Designing a minibinder against a fish E3 ubiquitin-protein ligase

A tryptophan on one of the target's β-strands marked this site, with helices and loops around it. The target was an E3 ubiquitin-protein ligase from Clupeocephala, possibly a single domain of it, and the binder had 77 residues. All structures and binding outcomes here were computed, and none was measured.

Target sequence: MGASQSKDKMHCTRYLNGKGPPPLADTVAADIQGPNSHKKKSLIKQGSQPDGGKLEWEIERRSLPGYPDDDTIKIIFHFEDGIQSDRHPHPGHSFRGSDTAVYLPQNSSGTKTLRLLEQAFQHKLLFTVAADGNGEYIVTPADIPLKTCDSGGPASLGYPDPNYLKTVRKSLAVKGIE

Starting binder: MRRLFRRLARRLRRRSLYFRNPNIRVYLRRRRRDGRTSYALEVYRRGAGGSSARRIIFLRARDAVREFIALRRAARQ

This is the structural model for those sequences.
Amino acid sequence: MGASQSKDKMHCTRYLNGKGPPPLADTVAADIQGPNSHKKKSLIKQGSQPDGGKLEWEIERRSLPGYPDDDTIKIIFHFEDGIQSDRHPHPGHSFRGSDTAVYLPQNSSGTKTLRLLEQAFQHKLLFTVAADGNGEYIVTPADIPLKTCDSGGPASLGYPDPNYLKTVRKSLAVKGIE
Amino acid sequence: MRRLFRRLARRLRRRSLYFRNPNIRVYLRRRRRDGRTSYALEVYRRGAGGSSARRIIFLRARDAVREFIALRRAARQ
């Protein structure tokens, strides 16, 4: 149950002209006073992720293995084809974009991880441009681990994986994202 | 298209963009966090199977405004 009824009503009114469901996440309060809003954030180095991507997420009404009581947050990271910059192996040459699905359980730990992944995305830390083995360059996940499968366990980058949420938040913390 | 795009991009610097019809509501806002700017597009739909909502974060204003225009055009058909 949320903190107060009036807070929930004001949130809906701010985003809607009064007719739709409430937003999936309370992002306004988090954006104003995030747990890492103090001086520590000035130390985060920008990664080599391409400039143009987008991050989209929505809730799926189904459970991941290992989280039978939780719905699923499905995130899609989209990058278009582009031209490599000085932060990439071959500036001026092309790279192929990608669509990557990433899965989190909809619970307190998964929701916190989503907010941290949004921050990592903004700092261009989640993806990079690398060779695919055929002489082509593509957008590929960087060093922060992502669950790109909803099943098949750790070997498949999927679930169940009881240590994943702790592991990924530790990786993010090393980058200064907390 | 270019004239509408430029007008909406300018407006987005100061305020949120939005449109709605009975089946869809779309909000686009500019966000600043830790010295970095991003653009959040929130889409709320009503359908036969109930209501749905999704959120899209873009790092470039042009991509966000382009998607906003595309959704608006689709909603007017």

At the start, the binder's fourth strand paired with the target's strand, through backbone hydrogen bonds from R55 to target W57 and from I57 to target L55. Each mutant was made from the working design, the best so far, and compared with it. Substitutions always refer to the binder.

1. E42→D shortened an acidic side chain on strand 3 that had no steady target contact. This raised predicted affinity, and the mutant became the working design. D42 had no steady partner either, but the binder shifted and its Y44 met target H11. Any benefit was probably indirect.

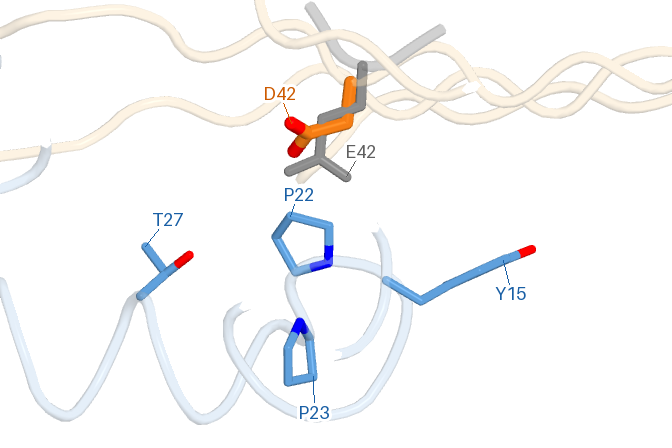
E42→D near target Y15, P22, P23 and T27, with the old side chain gray, the new one orange and the target blue. Here and below, any dashes link polar atoms that lie close in one sampled model; only those that persist from model to model count as bonds in the text.

2. R36→H + Y44→K altered strand 3. R36 had hydrogen-bonded to target Q46, H123 and the I44 backbone, while Y44 lay against target H11 and Y15. The pair was expected to weaken the complex and was dropped. H36 kept a hydrogen bond only to target H123, and K44 found no lasting partner. Histidine may have lacked arginine's reach, though neither substitution was isolated.

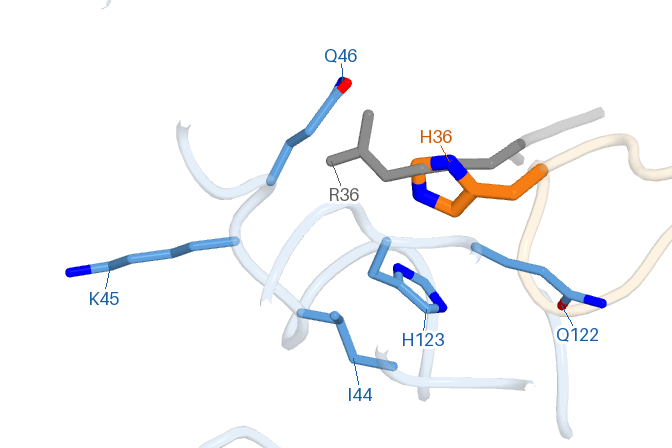
R36→H with target I44, K45, Q46, Q122 and H123.

3. R30→H + F58→D replaced a strand 2 arginine that grazed target D31 and a strand 4 phenylalanine resting against target K54. The mutant became a far weaker predicted binder and was discarded. It could not be placed reliably on the target, so no contacts explained the loss.

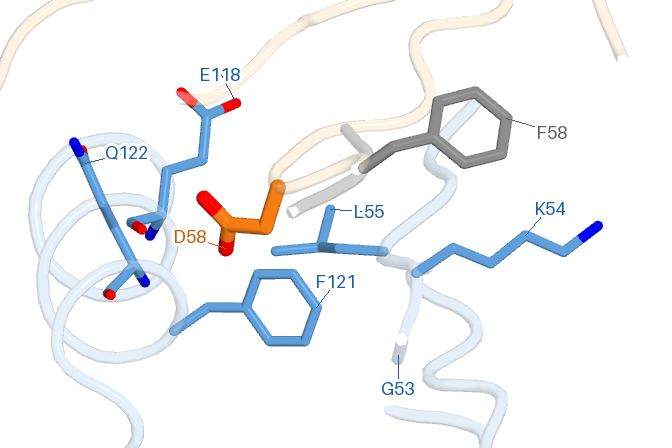
F58→D, overlaid on the earlier pose, with target K54, L55 and F121.

4. R36→L + I56→R changed the hydrogen-bonding arginine and a strand 4 isoleucine lying against target K54 and E56. Predicted binding worsened, and the pair was dropped. R56 gained a salt bridge to target E56, but L36 merely touched target H123, and binder R55 lost its packing against target W57. Leucine's side chain cannot hydrogen-bond, which plausibly contributed.

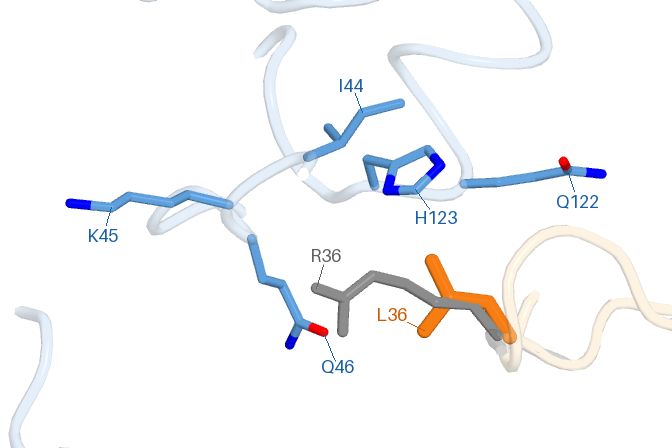
R36→L with target I44, Q46, Q122 and H123.

5. R30→M removed the charge that brushed target D31. This left predicted binding about the same and was not kept. M30 made no steady contact, suggesting that the position mattered little.

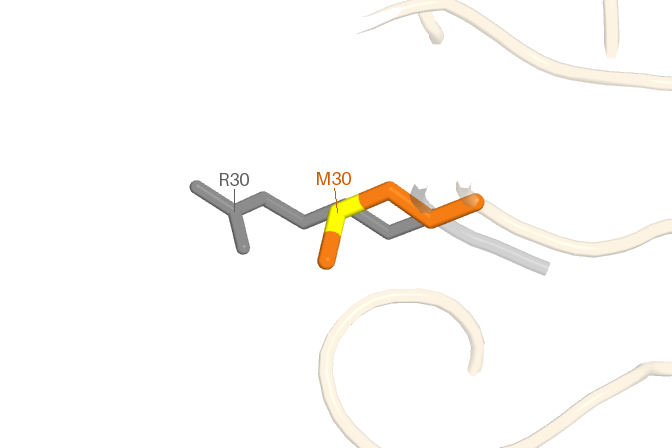
R30→M, with no target residue close enough to draw.

6. S38→Q + Y44→H changed strand 3 residues that touched target Q122 and target H11 and Y15, respectively. The computed affinity trailed that of the working design, which stayed. Q38 hydrogen-bonded to target Q122 and H44 met target P21, but binder R36 lost its bond to the target I44 backbone. The larger glutamine may have nudged the binder aside.

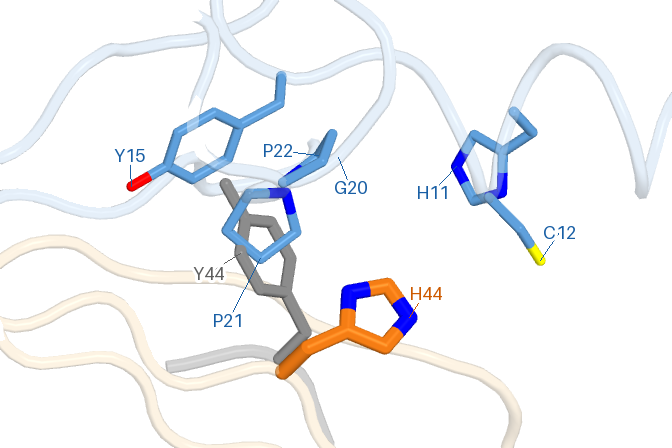
Y44→H with target H11, Y15 and P21.

7. R25→Y + L59→E replaced a strand 2 arginine against target Y15 and a loop leucine against target F121 and K124. This lowered predicted affinity and was not kept. Y25 still touched target Y15. E59 formed a salt bridge with target K124, but left F121 and approached the like-charged target D51, probably a poor trade.

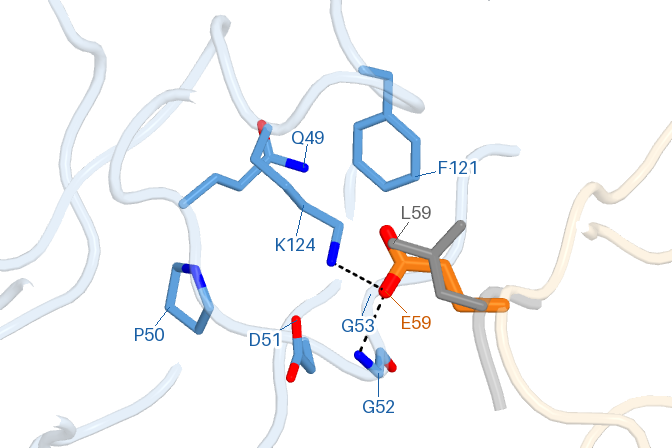
L59→E with target D51, G52, F121 and K124.

8. L59→M changed only the leucine against target F121 and K124. It was expected to weaken the complex and was dropped. M59 touched target G52, F121 and Q122 but not K124, and binder R36 again lost its bond to the target I44 backbone. Hydrophobicity alone seemed insufficient, so leucine's branched shape probably mattered.

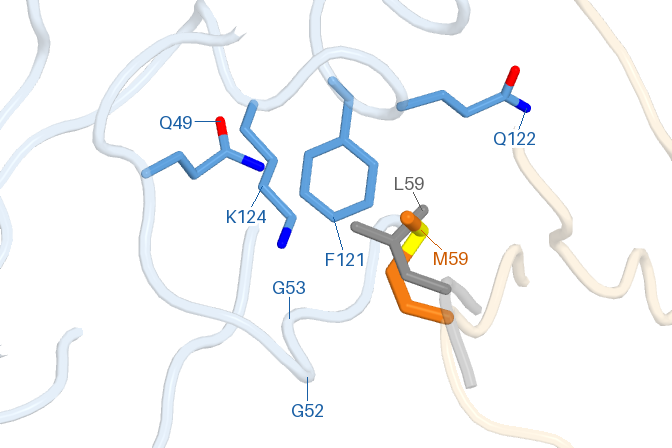
L59→M with target G52, F121, Q122 and K124.

9. Y44→T removed the ring lying against target H11 and Y15. The mutant was predicted to bind about as tightly as before and was not adopted. T44 only skimmed target Y15, so the ring appeared dispensable. This cast suspicion on the accompanying substitutions in mutants 2 and 6.

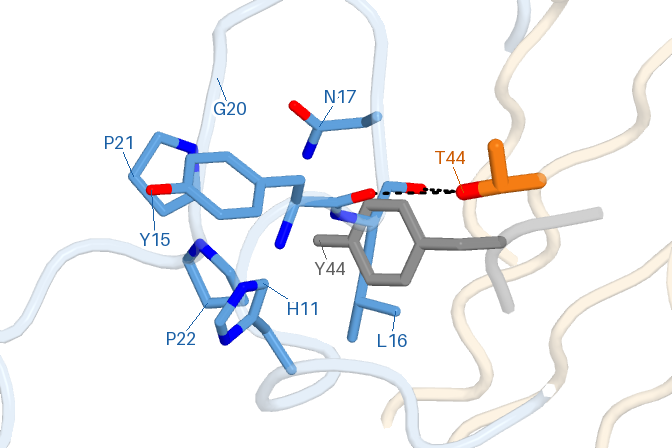
Y44→T with target H11, Y15 and P21.

10. R33→F + A53→Y replaced a strand 2 arginine touching target Q119 and Q122 and a strand 4 alanine that brushed target E58 and I59. Predicted binding improved greatly, and this became the working design. F33 lay against target Q5 and Q119, and Y53 against target Y15 and W57. The rings plausibly buried more surface, but their separate contributions were unknown.

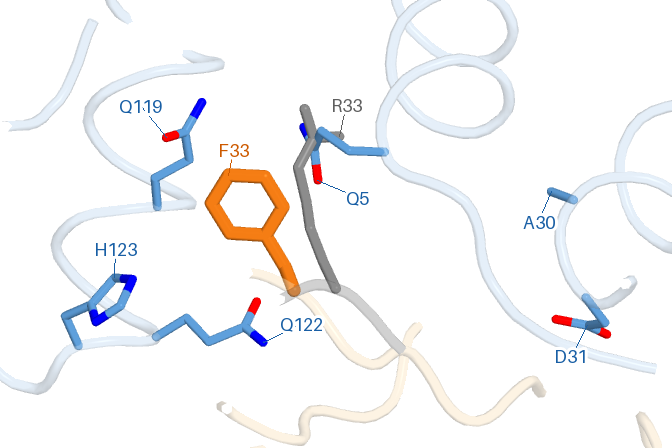
R33→F with target Q5, Q119, Q122 and H123.

11. D42→E + I57→V reversed the first substitution, where D42 now touched target H11, and shortened the isoleucine against target E118 and F121. The pair weakened predicted binding and was dropped. E42 lost target H11, while V57 kept its backbone pairing and target F121 but lost E118. Either loss could have contributed.

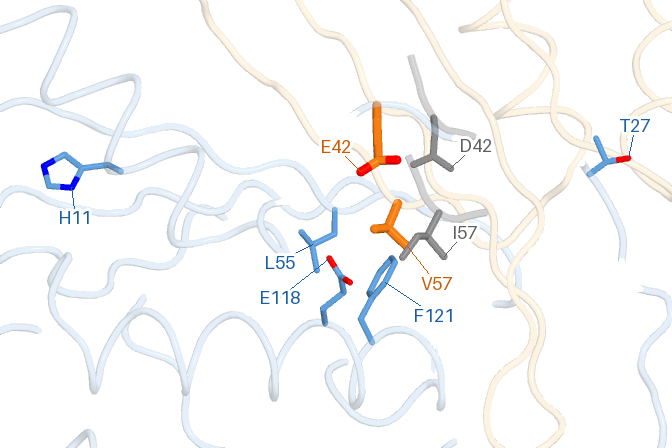
I57→V + D42→E with target H11, L55, E118 and F121.

12. R14→F + Y44→T changed a helix 1 arginine with no steady contact and the tyrosine, now against target P21. The computed affinity roughly equalled that of the working design, which stayed. F14 found no partner and T44 grazed target Y15, again suggesting that the tyrosine added little.

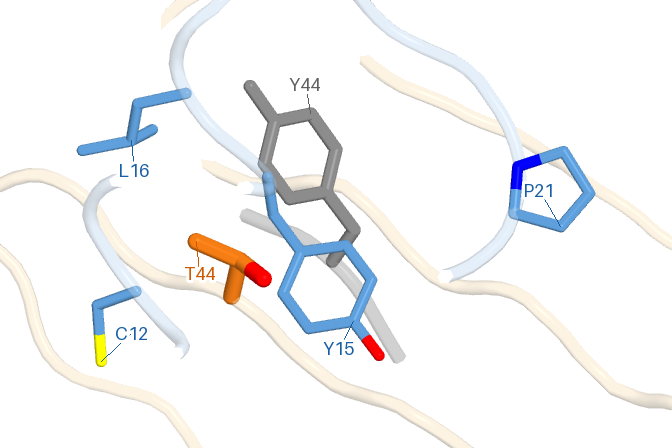
Y44→T with target C12, Y15, L16 and P21.

13. Y27→I + L59→Q replaced a strand 2 tyrosine against target T27 and the leucine, now against target D51, F121 and K124. This sharply lowered predicted affinity and was discarded. I27 lost contact, and binder R36 and S38 lost some of theirs. Q59 hydrogen-bonded to the backbone of target G53 and F121 but left K124. These bonds apparently could not offset the combined losses.

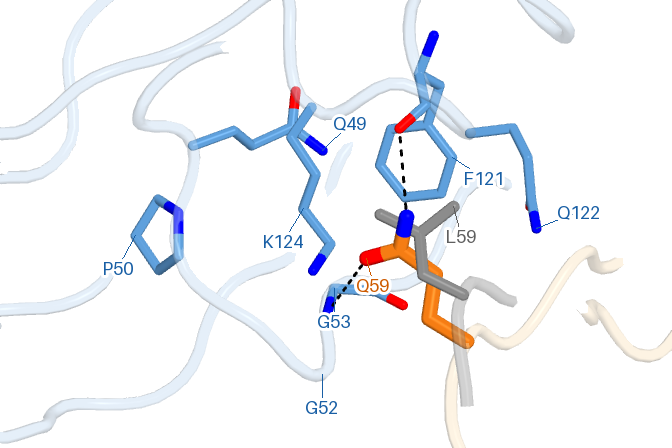
L59→Q with target G52, G53, F121 and K124.

14. I57→L + D63→N changed the isoleucine against target E118 and F121 and a helix 2 aspartate skimming target G52. The pair was expected to weaken the complex and was dropped. N63 remained peripheral. L57 kept its backbone pairing and touched target L55 and E118, but lost F121. Like valine, leucine seemed unable to span both helix residues.

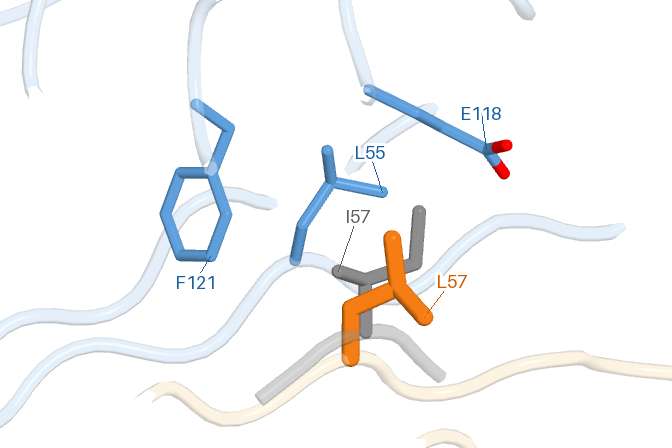
I57→L with target L55, E118 and F121.

15. R31→L + Y53→W replaced a strand 2 arginine salt-bridged to target D8 and the tyrosine against target Y15 and W57. The mutant became a weaker predicted binder and was not kept. L31 touched target V28, and W53 kept target W57 but traded Y15 for L24. The larger ring may have fitted less well, though it was not tested alone.

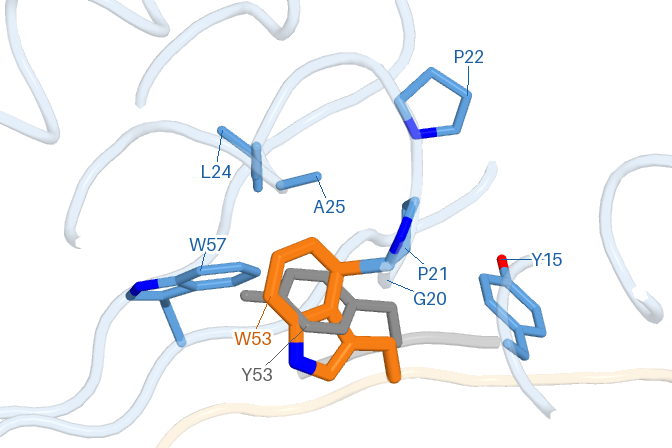
Y53→W with target Y15, L24 and W57.

16. R15→M + F58→D changed a loop arginine without steady contacts and the phenylalanine against target K54. Predicted binding worsened greatly, and the pair was discarded. No reliable placement emerged, as in mutant 3, making the shared F58→D the likely cause. Aspartate is a poor strand former and offers little surface to lysine's hydrocarbon stem.

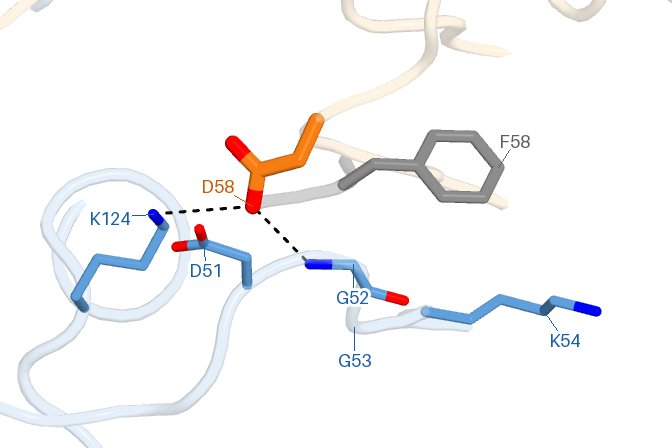
F58→D with target D51, G53 and K54.

17. R29→S + R31→E replaced strand 2 arginines that were both salt-bridged to target D8. The pair strengthened predicted binding and became the working design. Neither new residue made steady contact, and binder R36 lost touch with target Q122, so the contacts did not explain the gain. Reduced repulsion within this arginine-rich binder was one possibility.

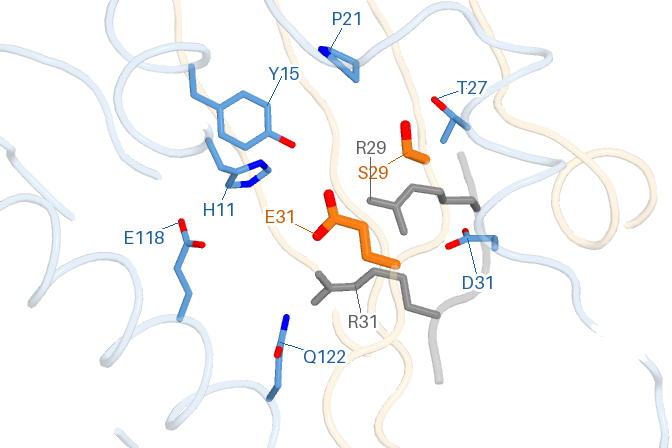
R29→S + R31→E with target H11, Y15, T27 and D31.

Mutant 17 was the best overall, carrying R29→S + R31→E + R33→F + E42→D + A53→Y. It was predicted to bind far better than the start, with a confidently modelled interface.

Final binder: MRRLFRRLARRLRRRSLYFRNPNIRVYLSRERFDGRTSYALDVYRRGAGGSSYRRIIFLRARDAVREFIALRRAARQ

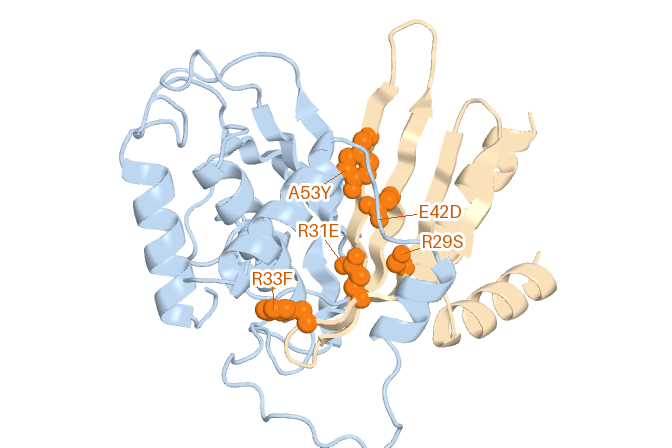
The final complex, with the target pale blue, the binder pale orange and side chains differing from the start as orange spheres.

The predictions favored a binder whose fourth strand paired with target L55 and W57, with R55 also salt-bridged to target E118. Around that pairing, they favored isoleucine at binder position 57 against target E118 and F121, phenylalanine at 58 against target K54, and leucine at 59 against target F121 and K124. A long hydrogen-bond donor, R36, suited target I44, Q46 and H123, with the small S38 beside target Q122. The largest predicted gain came jointly from the aromatic Y53, against target Y15 and W57, and F33, against target Q119.

Binder positions 30 and 44 tolerated some change, the shorter aspartate was preferred at 42, and the salt bridges to target D8 appeared dispensable. The predictions argued against aspartate at 58, against replacing R36, and against even conservative substitutions at 57 or 59, although most of that evidence came from paired substitutions.